The target is RimM, a 16S rRNA processing protein from Thermoanaerobacteraceae, possibly represented here by a single domain. Its site runs along helices that mix hydrophobic and charged side chains, and continues onto a nearby strand.

Target sequence: MVRLVEKIVVTRPVVIKVKLTPRYREILLARLGHALELAERELKRVEAELGQLQGKSQAEALEHLRREKVAARDRLRQQYESVKNLPLGTELVQGRTESLVEVGVGDEASRLGPVEIVIEEGKIVAVREQGL

The starting design is a 78-residue minibinder: SERERIAVEALEYLKSKNYEQFQELYRLFREFLEEKSKGNEIRALILLSKAVDEYVFAMVFVPPEDQKALDEILSVIQ

In silico complex, binder last:
């Protein structure tokens, strides 16, 4: 005998966004500056390690890593310039997570779709369901 | 070490937040610790370096309530 399941709990995507304000722009630029310092320090460390392995079979893996570190630093520089120039009110993704949602026969399919939560200056100012 | 234990606890906290960006940081750092304990120094160095990349991405957009956990991880990455 098959039992009918009336409702189940599933996950739905949640995107957390933060609205760009003058204060948030200053915070992001400070964080990006610090991230750049860390990325540059890491690049120098990998270059030093590569120098110690010069001529050894392990050097290929470290050379690949060095190129990745250069790309990461360059990407952070581009993000820094992008944040400087973004219009106020731009919604920036802070993170992606999941929430639980109960669904059953007869529910709108949009209940499975993503939700956006918008934060401004520490407060939720919008909760939006994205169209499937 | 004590710092590594504290960092693992911070990573477990971040993993519980279920943010996608914290999951990759957790995975890389756990793999780093595993390779380090095996004495695989070059592989451990590469994994730690990749974890630094995930860390710097996470720190830019970190929610305010999670910043302490990221600070605790930083001491091991450096």
């Amino acid at each position: 005998m098959v039992r009918l399941v009336e409702k189940i709990v599933v996950t739905r995507p949640v995107v957390i966004k933060v609205k760009l304000t003058p204060r948030y722009r200053e915070i992001l630029l400070a964080r990006l500056g610090h991230a750049l310092e860390l990325a540059e320090r890491e690049l120098k460390r990998v270059e030093a390690e590569l120098g110690q392995l010069q001529g050894k079979s392990q050097a290929e893996a470290l050379e690949h890593l060095r190129r990745e570190k250069v790309a990461a630093r360059d990407r952070l520089r581009q993000q820094y310039e992008s944040v400087k120039n973004l219009p106020l009110g731009t919604e920036l993704v802070q993170g992606r997570t999941e929430s639980l949602v109960e669904v059953g026969v007869g529910d709108e399919a949009s209940r499975l779709g993503p939700v956006e939560i918008v934060i401004e200056e520490g407060k939720i100012v919008a909760v939006r369901e994205q169209g499937l | 070490s004590e710092r590594e234990r504290i960092a693992v606890e911070a990573l477990e906290y971040l993993k519980s937040k279920n943010y996608e960006q914290f999951q990759e940081l957790y995975r890389l750092f756990r793999e780093f610790l595993e390779e380090k304990s095996k004495g695989n120094e070059i592989r451990a160095l590469i994994l730690l370096s990749k974890a630094v990349d995930e860390y710097v991405f996470a720190m830019v957009f970190v929610p305010p309530e999670d910043q302490k956990a990221l600070d605790e991880i930083l001491s091991v990455i450096q």

The binder's third helix supplies most of the interface. Its Ser49 and Asp53 meet the target's Lys69, while Val56, Met59, Val60 and Phe61 cover the target's Leu28, Leu32, Ala35 and Leu38. Binder residues 18 to 21 lie along the target strand from Gln94 to Thr97. All structures here, and all verdicts on whether a change helps, harms or preserves binding, are computed rather than measured. Each mutant is built on and compared with the best design so far, the incumbent.

## Position 42

The first mutant has phenylalanine in place of Ile42, which only grazes the target's Leu53 and Gln58. It ranks higher and becomes the incumbent. The ring rests against target Gln58, Ala61 and Leu62, so the larger side chain probably reaches a surface that isoleucine leaves uncovered.

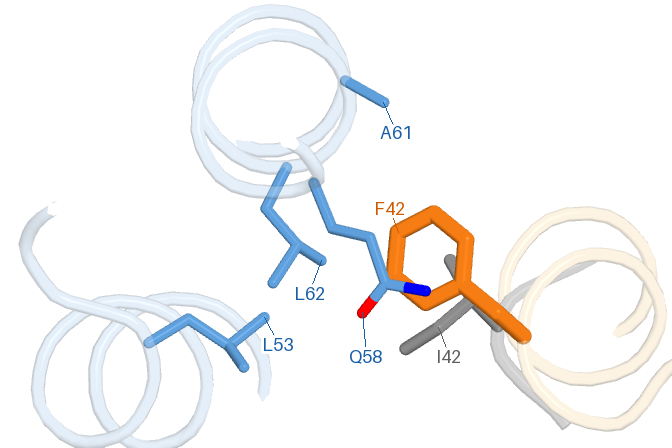
Phenylalanine (orange) in place of Ile42 (gray), with target Leu53, Gln58, Ala61 and Leu62 in blue. These views use one predicted model apiece and draw its polar contacts as dashes; the description keeps to bonds found in a majority of the models.

## Positions 18, 56, 59 and 62

Next come glycine in place of Asn18, proline in place of Val56, tyrosine in place of Met59 and alanine in place of Val62. On the target, Asn18 brushes Arg96, Val56 contacts Ala35, Leu38 and Leu76, Met59 covers His34 and Ala35, and the Val62 backbone hydrogen-bonds to Arg31.

The combination is computed to be strongly unfavorable. Pro56 loses target Leu38, and the neighboring binder Phe57 leaves target Ala72 and Leu76. Proline within a helix is the natural suspect, though this mutant cannot separate the four changes.

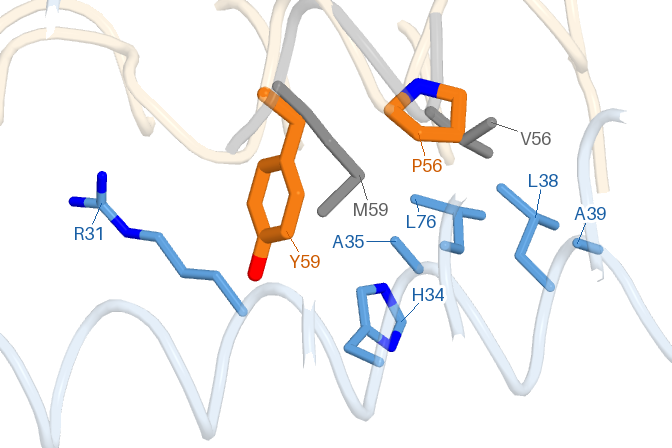
Proline in place of Val56 and tyrosine in place of Met59, near target Arg31, His34, Ala35 and Leu76.

## Positions 17, 19 and 48

This mutant carries arginine in place of Lys17, phenylalanine in place of Tyr19 and arginine in place of Leu48. Lys17 and Tyr19 skim target Thr97 and Arg96 respectively, and Leu48 has no lasting partner.

It ranks higher, and all three changes are kept. Arg48 forms a salt bridge with target Glu42, despite lying near target Arg45. Since the other two new residues make little contact, that bridge is the likeliest contributor, although it is not tested alone.

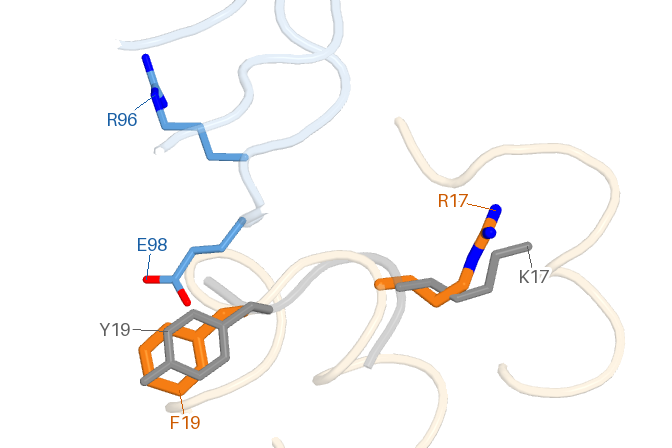
Phenylalanine in place of Tyr19 and arginine in place of Lys17, with target Arg96 and Glu98.

## Position 55

Phenylalanine goes in place of Tyr55, which leans on target Leu38. The ranking hardly moves, and the incumbent stays. The new ring meets the same leucine, suggesting that the hydroxyl adds little.

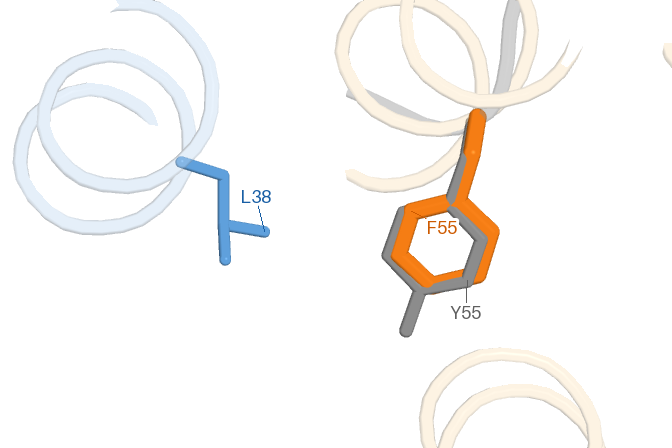
Phenylalanine in place of Tyr55, beside target Leu38.

## Positions 45, 48, 63 and 78

Here we have lysine in place of Leu45, leucine in place of Arg48, isoleucine in place of Pro63 and asparagine in place of Gln78. On the target, Leu45 touches Glu49, Arg48 pairs with Glu42, Pro63 rests on Gln94, and Gln78 grazes Leu38, Arg41 and Arg45.

The mutant ranks lower. Lys45 gains a salt bridge to target Glu49, but the bridge to target Glu42 disappears. The two may not be interchangeable, though the accompanying changes cloud the comparison.

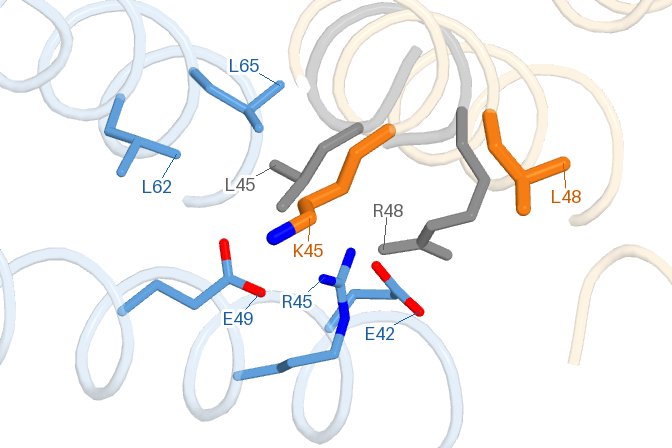
Lysine in place of Leu45 and leucine in place of Arg48, with target Glu42, Arg45 and Glu49.

## Alanine at 56

Alanine in place of Val56 trims a side chain that touches target Ala35, Leu38 and Leu76. The change is computed to be about neutral and is not kept. Of those contacts only Ala35 survives, so valine's additional packing seems to be worth little.

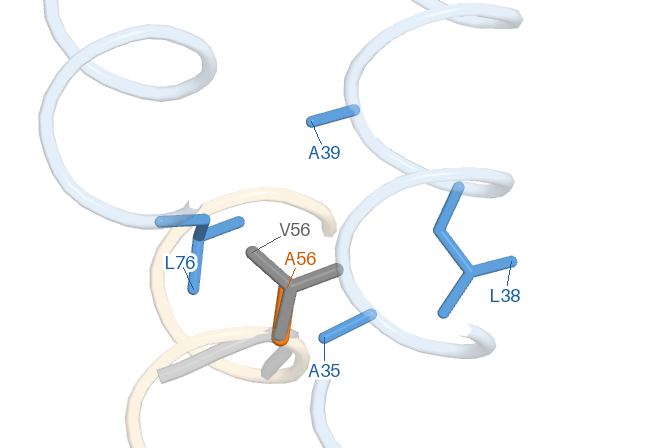
Alanine in place of Val56, facing target Ala35, Leu38, Ala39 and Leu76.

## Proline at 56

Now proline in place of Val56 is tried alone, against that same hydrophobic patch. It ranks far lower. Proline still reaches target Ala35 and Leu76, but binder Phe57 loses target Ala72 and binder Met59 loses target Ala35. Because alanine is tolerated, the likely problem is the backbone: proline lacks the amide hydrogen that a regular helix needs.

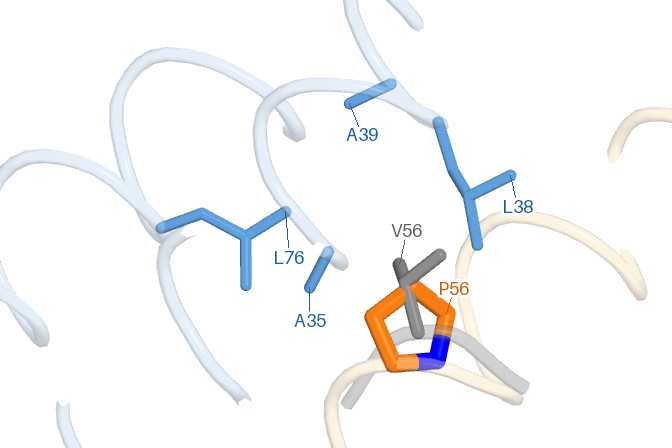
Proline in place of Val56, facing target Ala35, Leu38, Ala39 and Leu76.

## Position 49

The next change is aspartate in place of Ser49, which hydrogen-bonds to target Glu42 and Lys69 and touches target Leu65. It is computed to be strongly unfavorable. No reliable bound arrangement emerges, so there are no new contacts to read. A larger, negative side chain may simply be unable to sit so close to Glu42.

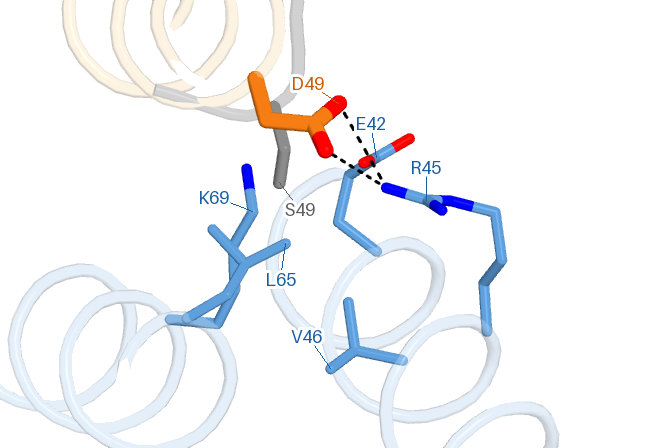
Aspartate in place of Ser49, with target Glu42, Leu65 and Lys69.

## Positions 45, 52, 56 and 61

This mutant combines alanine in place of Leu45, isoleucine in place of Val52, glutamate in place of Val56 and valine in place of Phe61. The old residues contact target Glu49, Glu42, the Ala35 patch and Leu28, respectively.

It ranks far below the incumbent. Ala45 and Val61 lose their predecessors' packing, and binder Ser49 loses its hydrogen bond to target Glu42. Glu56 fills the patch, but burying a carboxylate among hydrophobic residues probably adds to the cost.

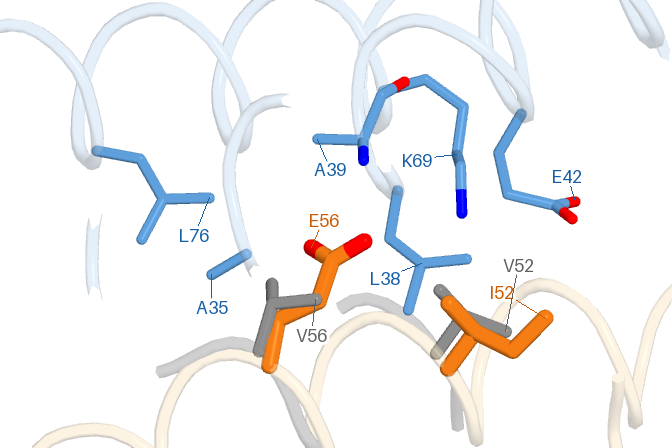
Glutamate in place of Val56 and isoleucine in place of Val52, with target Ala35, Leu38, Glu42 and Leu76.

## Aspartate at 20

Aspartate in place of Glu20 shortens a side chain that forms a salt bridge with target Arg96. The rank is essentially unchanged, and glutamate stays. Aspartate scarcely reaches the arginine, which suggests that this bridge contributes little.

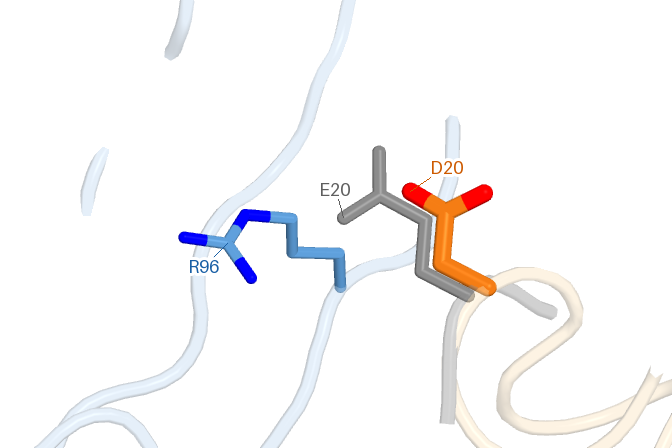
Aspartate in place of Glu20, beside target Arg96.

## Tyrosine at 20

Tyrosine in place of Glu20 removes the charge that pairs with target Arg96. This too is computed to be neutral, leaving the incumbent unchanged. Tyrosine lies along target Arg96, Thr97 and Glu98 and hydrogen-bonds to Glu98, yet these added contacts bring no evident benefit.

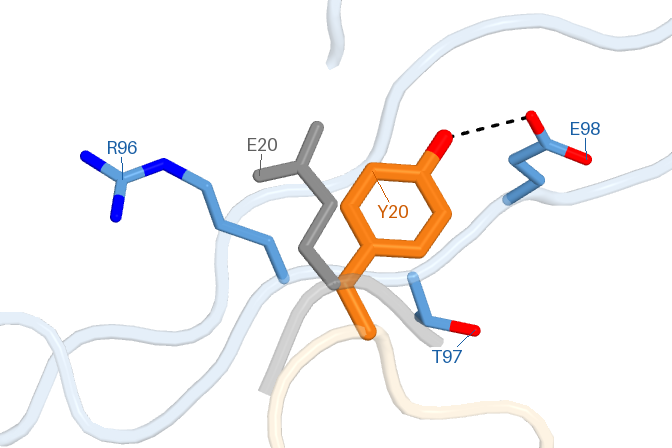
Tyrosine in place of Glu20, with target Arg96, Thr97 and Glu98.

## Positions 18, 56, 59 and 62 again

The changes are glycine in place of Asn18, leucine in place of Val56, tyrosine in place of Met59 and alanine in place of Val62. On the target, Asn18 skims the strand, Val56 sits on Ala35, Leu38 and Leu76, Met59 covers His34 and Ala35, and Val62 bonds through its backbone to Arg31.

The set is computed to be favorable, and this mutant becomes the incumbent. Leu56 keeps valine's partners and adds target Ala39, while Tyr59 lies against target Arg31 and His34. The Gly18 backbone bonds to target Thr97, and binder Phe19 settles onto target Ile16, Gly95 and Thr97. Three of these changes also accompanied proline earlier, which supports blaming proline for that loss. Leucine plausibly fills the patch while preserving the helix, but the gain belongs to the group.

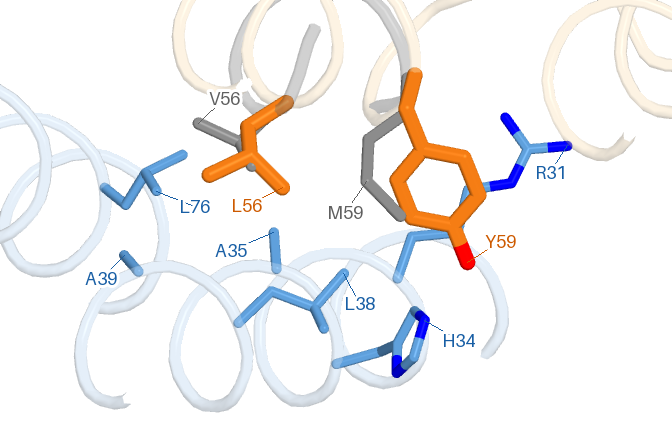
Leucine in place of Val56 and tyrosine in place of Met59, with target Arg31, His34, Ala39 and Leu76.

## Position 74

In the fourth helix, phenylalanine goes in place of Leu74, which contacts target Leu38. The mutant ranks about level with the incumbent and is set aside. The ring finds only the same leucine, so its extra bulk apparently buys nothing.

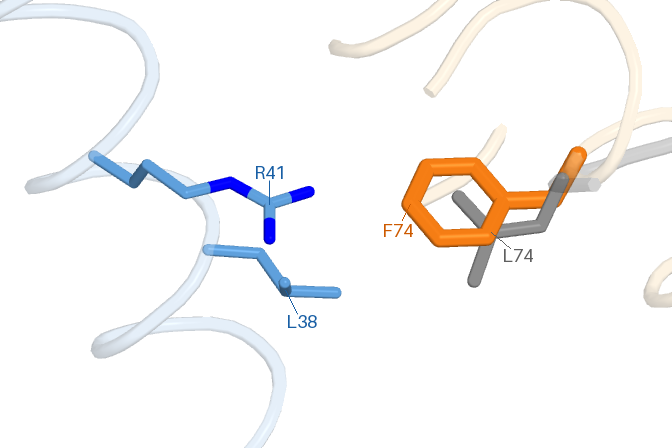
Phenylalanine in place of Leu74, near target Leu38 and Arg41.

## Positions 52, 55, 60 and 61

This mutant has lysine in place of Val52, methionine in place of Tyr55, tryptophan in place of Val60 and glutamate in place of Phe61. On the target, Val52 touches Glu42, Tyr55 brushes Leu38, Val60 meets Arg31 and Leu32, and Phe61 covers Leu28.

Together they are computed to be unfavorable. Lys52 pairs with target Glu42 and Trp60 spreads to target Leu28, Gln79 and Val83, but Glu61 makes only faint contact. Losing the Phe61 ring, or placing lysine near target Arg45, may outweigh the additions.

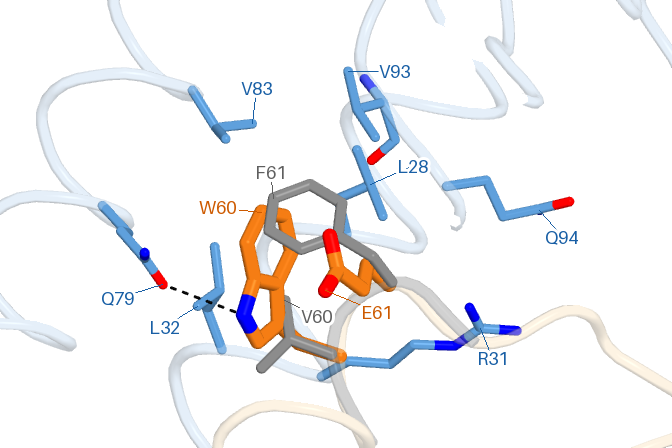
Tryptophan in place of Val60 and glutamate in place of Phe61, with target Leu28, Arg31, Leu32 and Gln94.

## Positions 49, 53 and 60

Next are alanine in place of Ser49, serine in place of Asp53 and threonine in place of Val60. Ser49 bonds to target Glu42 and Lys69, Asp53 forms a salt bridge with that lysine, and Val60 rests on target Leu32.

The result ranks much lower. Thr60 keeps valine's contacts, but Ala49 loses both side-chain hydrogen bonds, and Ser53 offers the lysine only an uncharged one. The thinning of this polar network is the most plausible cause.

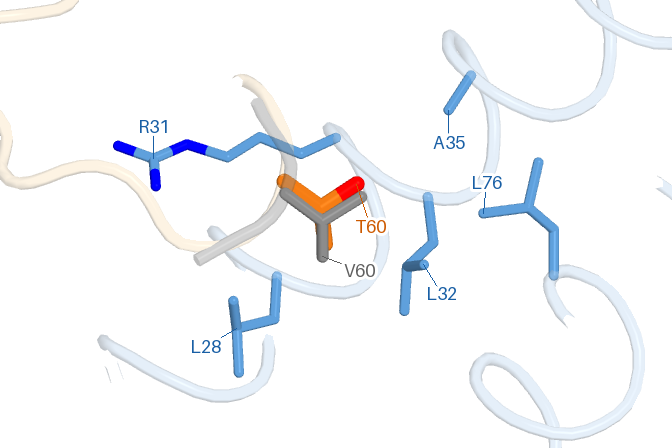
Threonine in place of Val60, near target Leu28, Arg31 and Leu32.

## Positions 21, 42, 56 and 61

Here the binder takes glutamate in place of Gln21, histidine in place of both Phe42 and Leu56, and asparagine in place of Phe61. Gln21 bonds to the target backbone at Gln94 and Arg96; the others cover the target patches around Leu62, Ala35 and Leu28, respectively.

This is computed to be very unfavorable. Glu21 gains a salt bridge to target Arg96 and His56 retains leucine's partners, but His42 and Asn61 leave their patches. Making three hydrophobic contacts polar at once probably explains the drop.

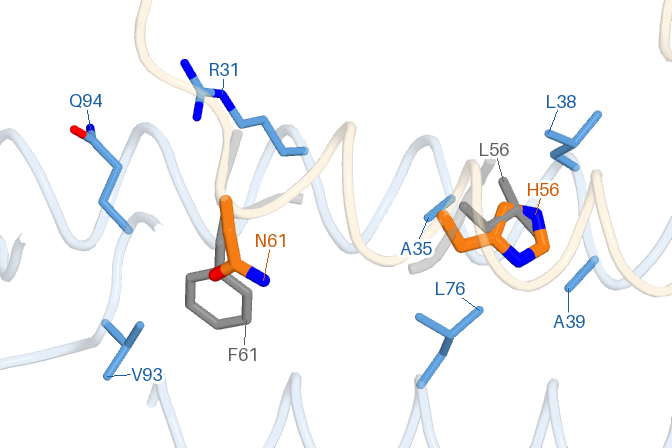
Histidine in place of Leu56 and asparagine in place of Phe61, with target Arg31, Ala35, Leu76 and Gln94.

## Positions 19, 42, 52 and 59

This mutant brings arginine in place of Phe19, serine in place of Phe42, isoleucine in place of Val52 and asparagine in place of Tyr59. On the target, Phe19 contacts Ile16, Gly95 and Thr97, Phe42 the Leu62 patch, Val52 Glu42, and Tyr59 both Arg31 and His34.

It ranks lower. Ile52 still touches target Glu42, but the replacements for the three aromatic residues make little or no contact. Lost ring packing is the likely cause, with each position's share unknown.

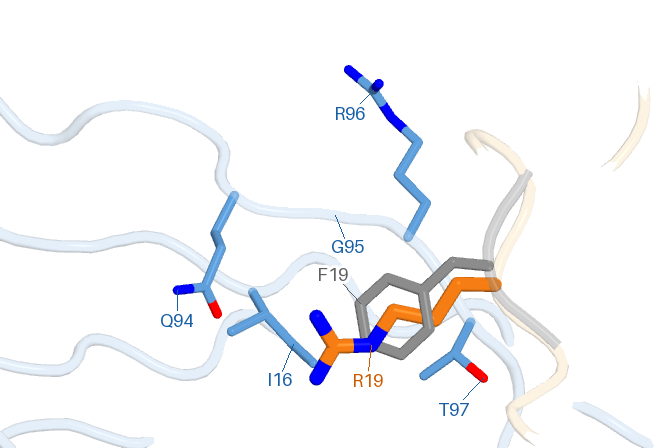
Arginine in place of Phe19, with target Ile16 and Gln94 through Thr97.

## What the target asks for

The best design overall ranks far higher than the start. It carries Arg17, Gly18, Phe19, Phe42, Arg48, Leu56, Tyr59 and Ala62.

Final sequence: SERERIAVEALEYLKSRGFEQFQELYRLFREFLEEKSKGNEFRALILRSKAVDEYLFAYVFAPPEDQKALDEILSVIQ

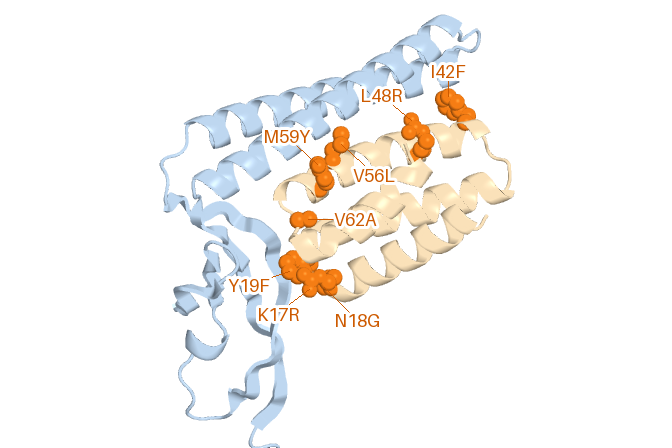
The final complex, with the target pale blue, the binder pale orange and side chains that differ from the start as orange spheres.

The predictions favor an unbroken third helix in the binder, with hydrophobic ends and a polar middle. At one end, Phe42 covers the target's Leu62 patch, the only gain traced to a single change. At the other, grouped changes point to Leu56, Tyr59 and Phe61 against the target surface from Leu28 to Ala39. Between them, the preferred arrangement is a small hydroxyl at 49, an acid at 53 and probably arginine at 48, matching the target's Glu42 and Lys69.

Binder positions 20, 55 and 74 tolerate the single changes tried. Predicted binding suffers greatly from proline at 56 or aspartate at 49. Less certainly, the predictions also argue against weakening the central polar network or putting small or polar residues in place of the rings at 19, 42, 59 and 61.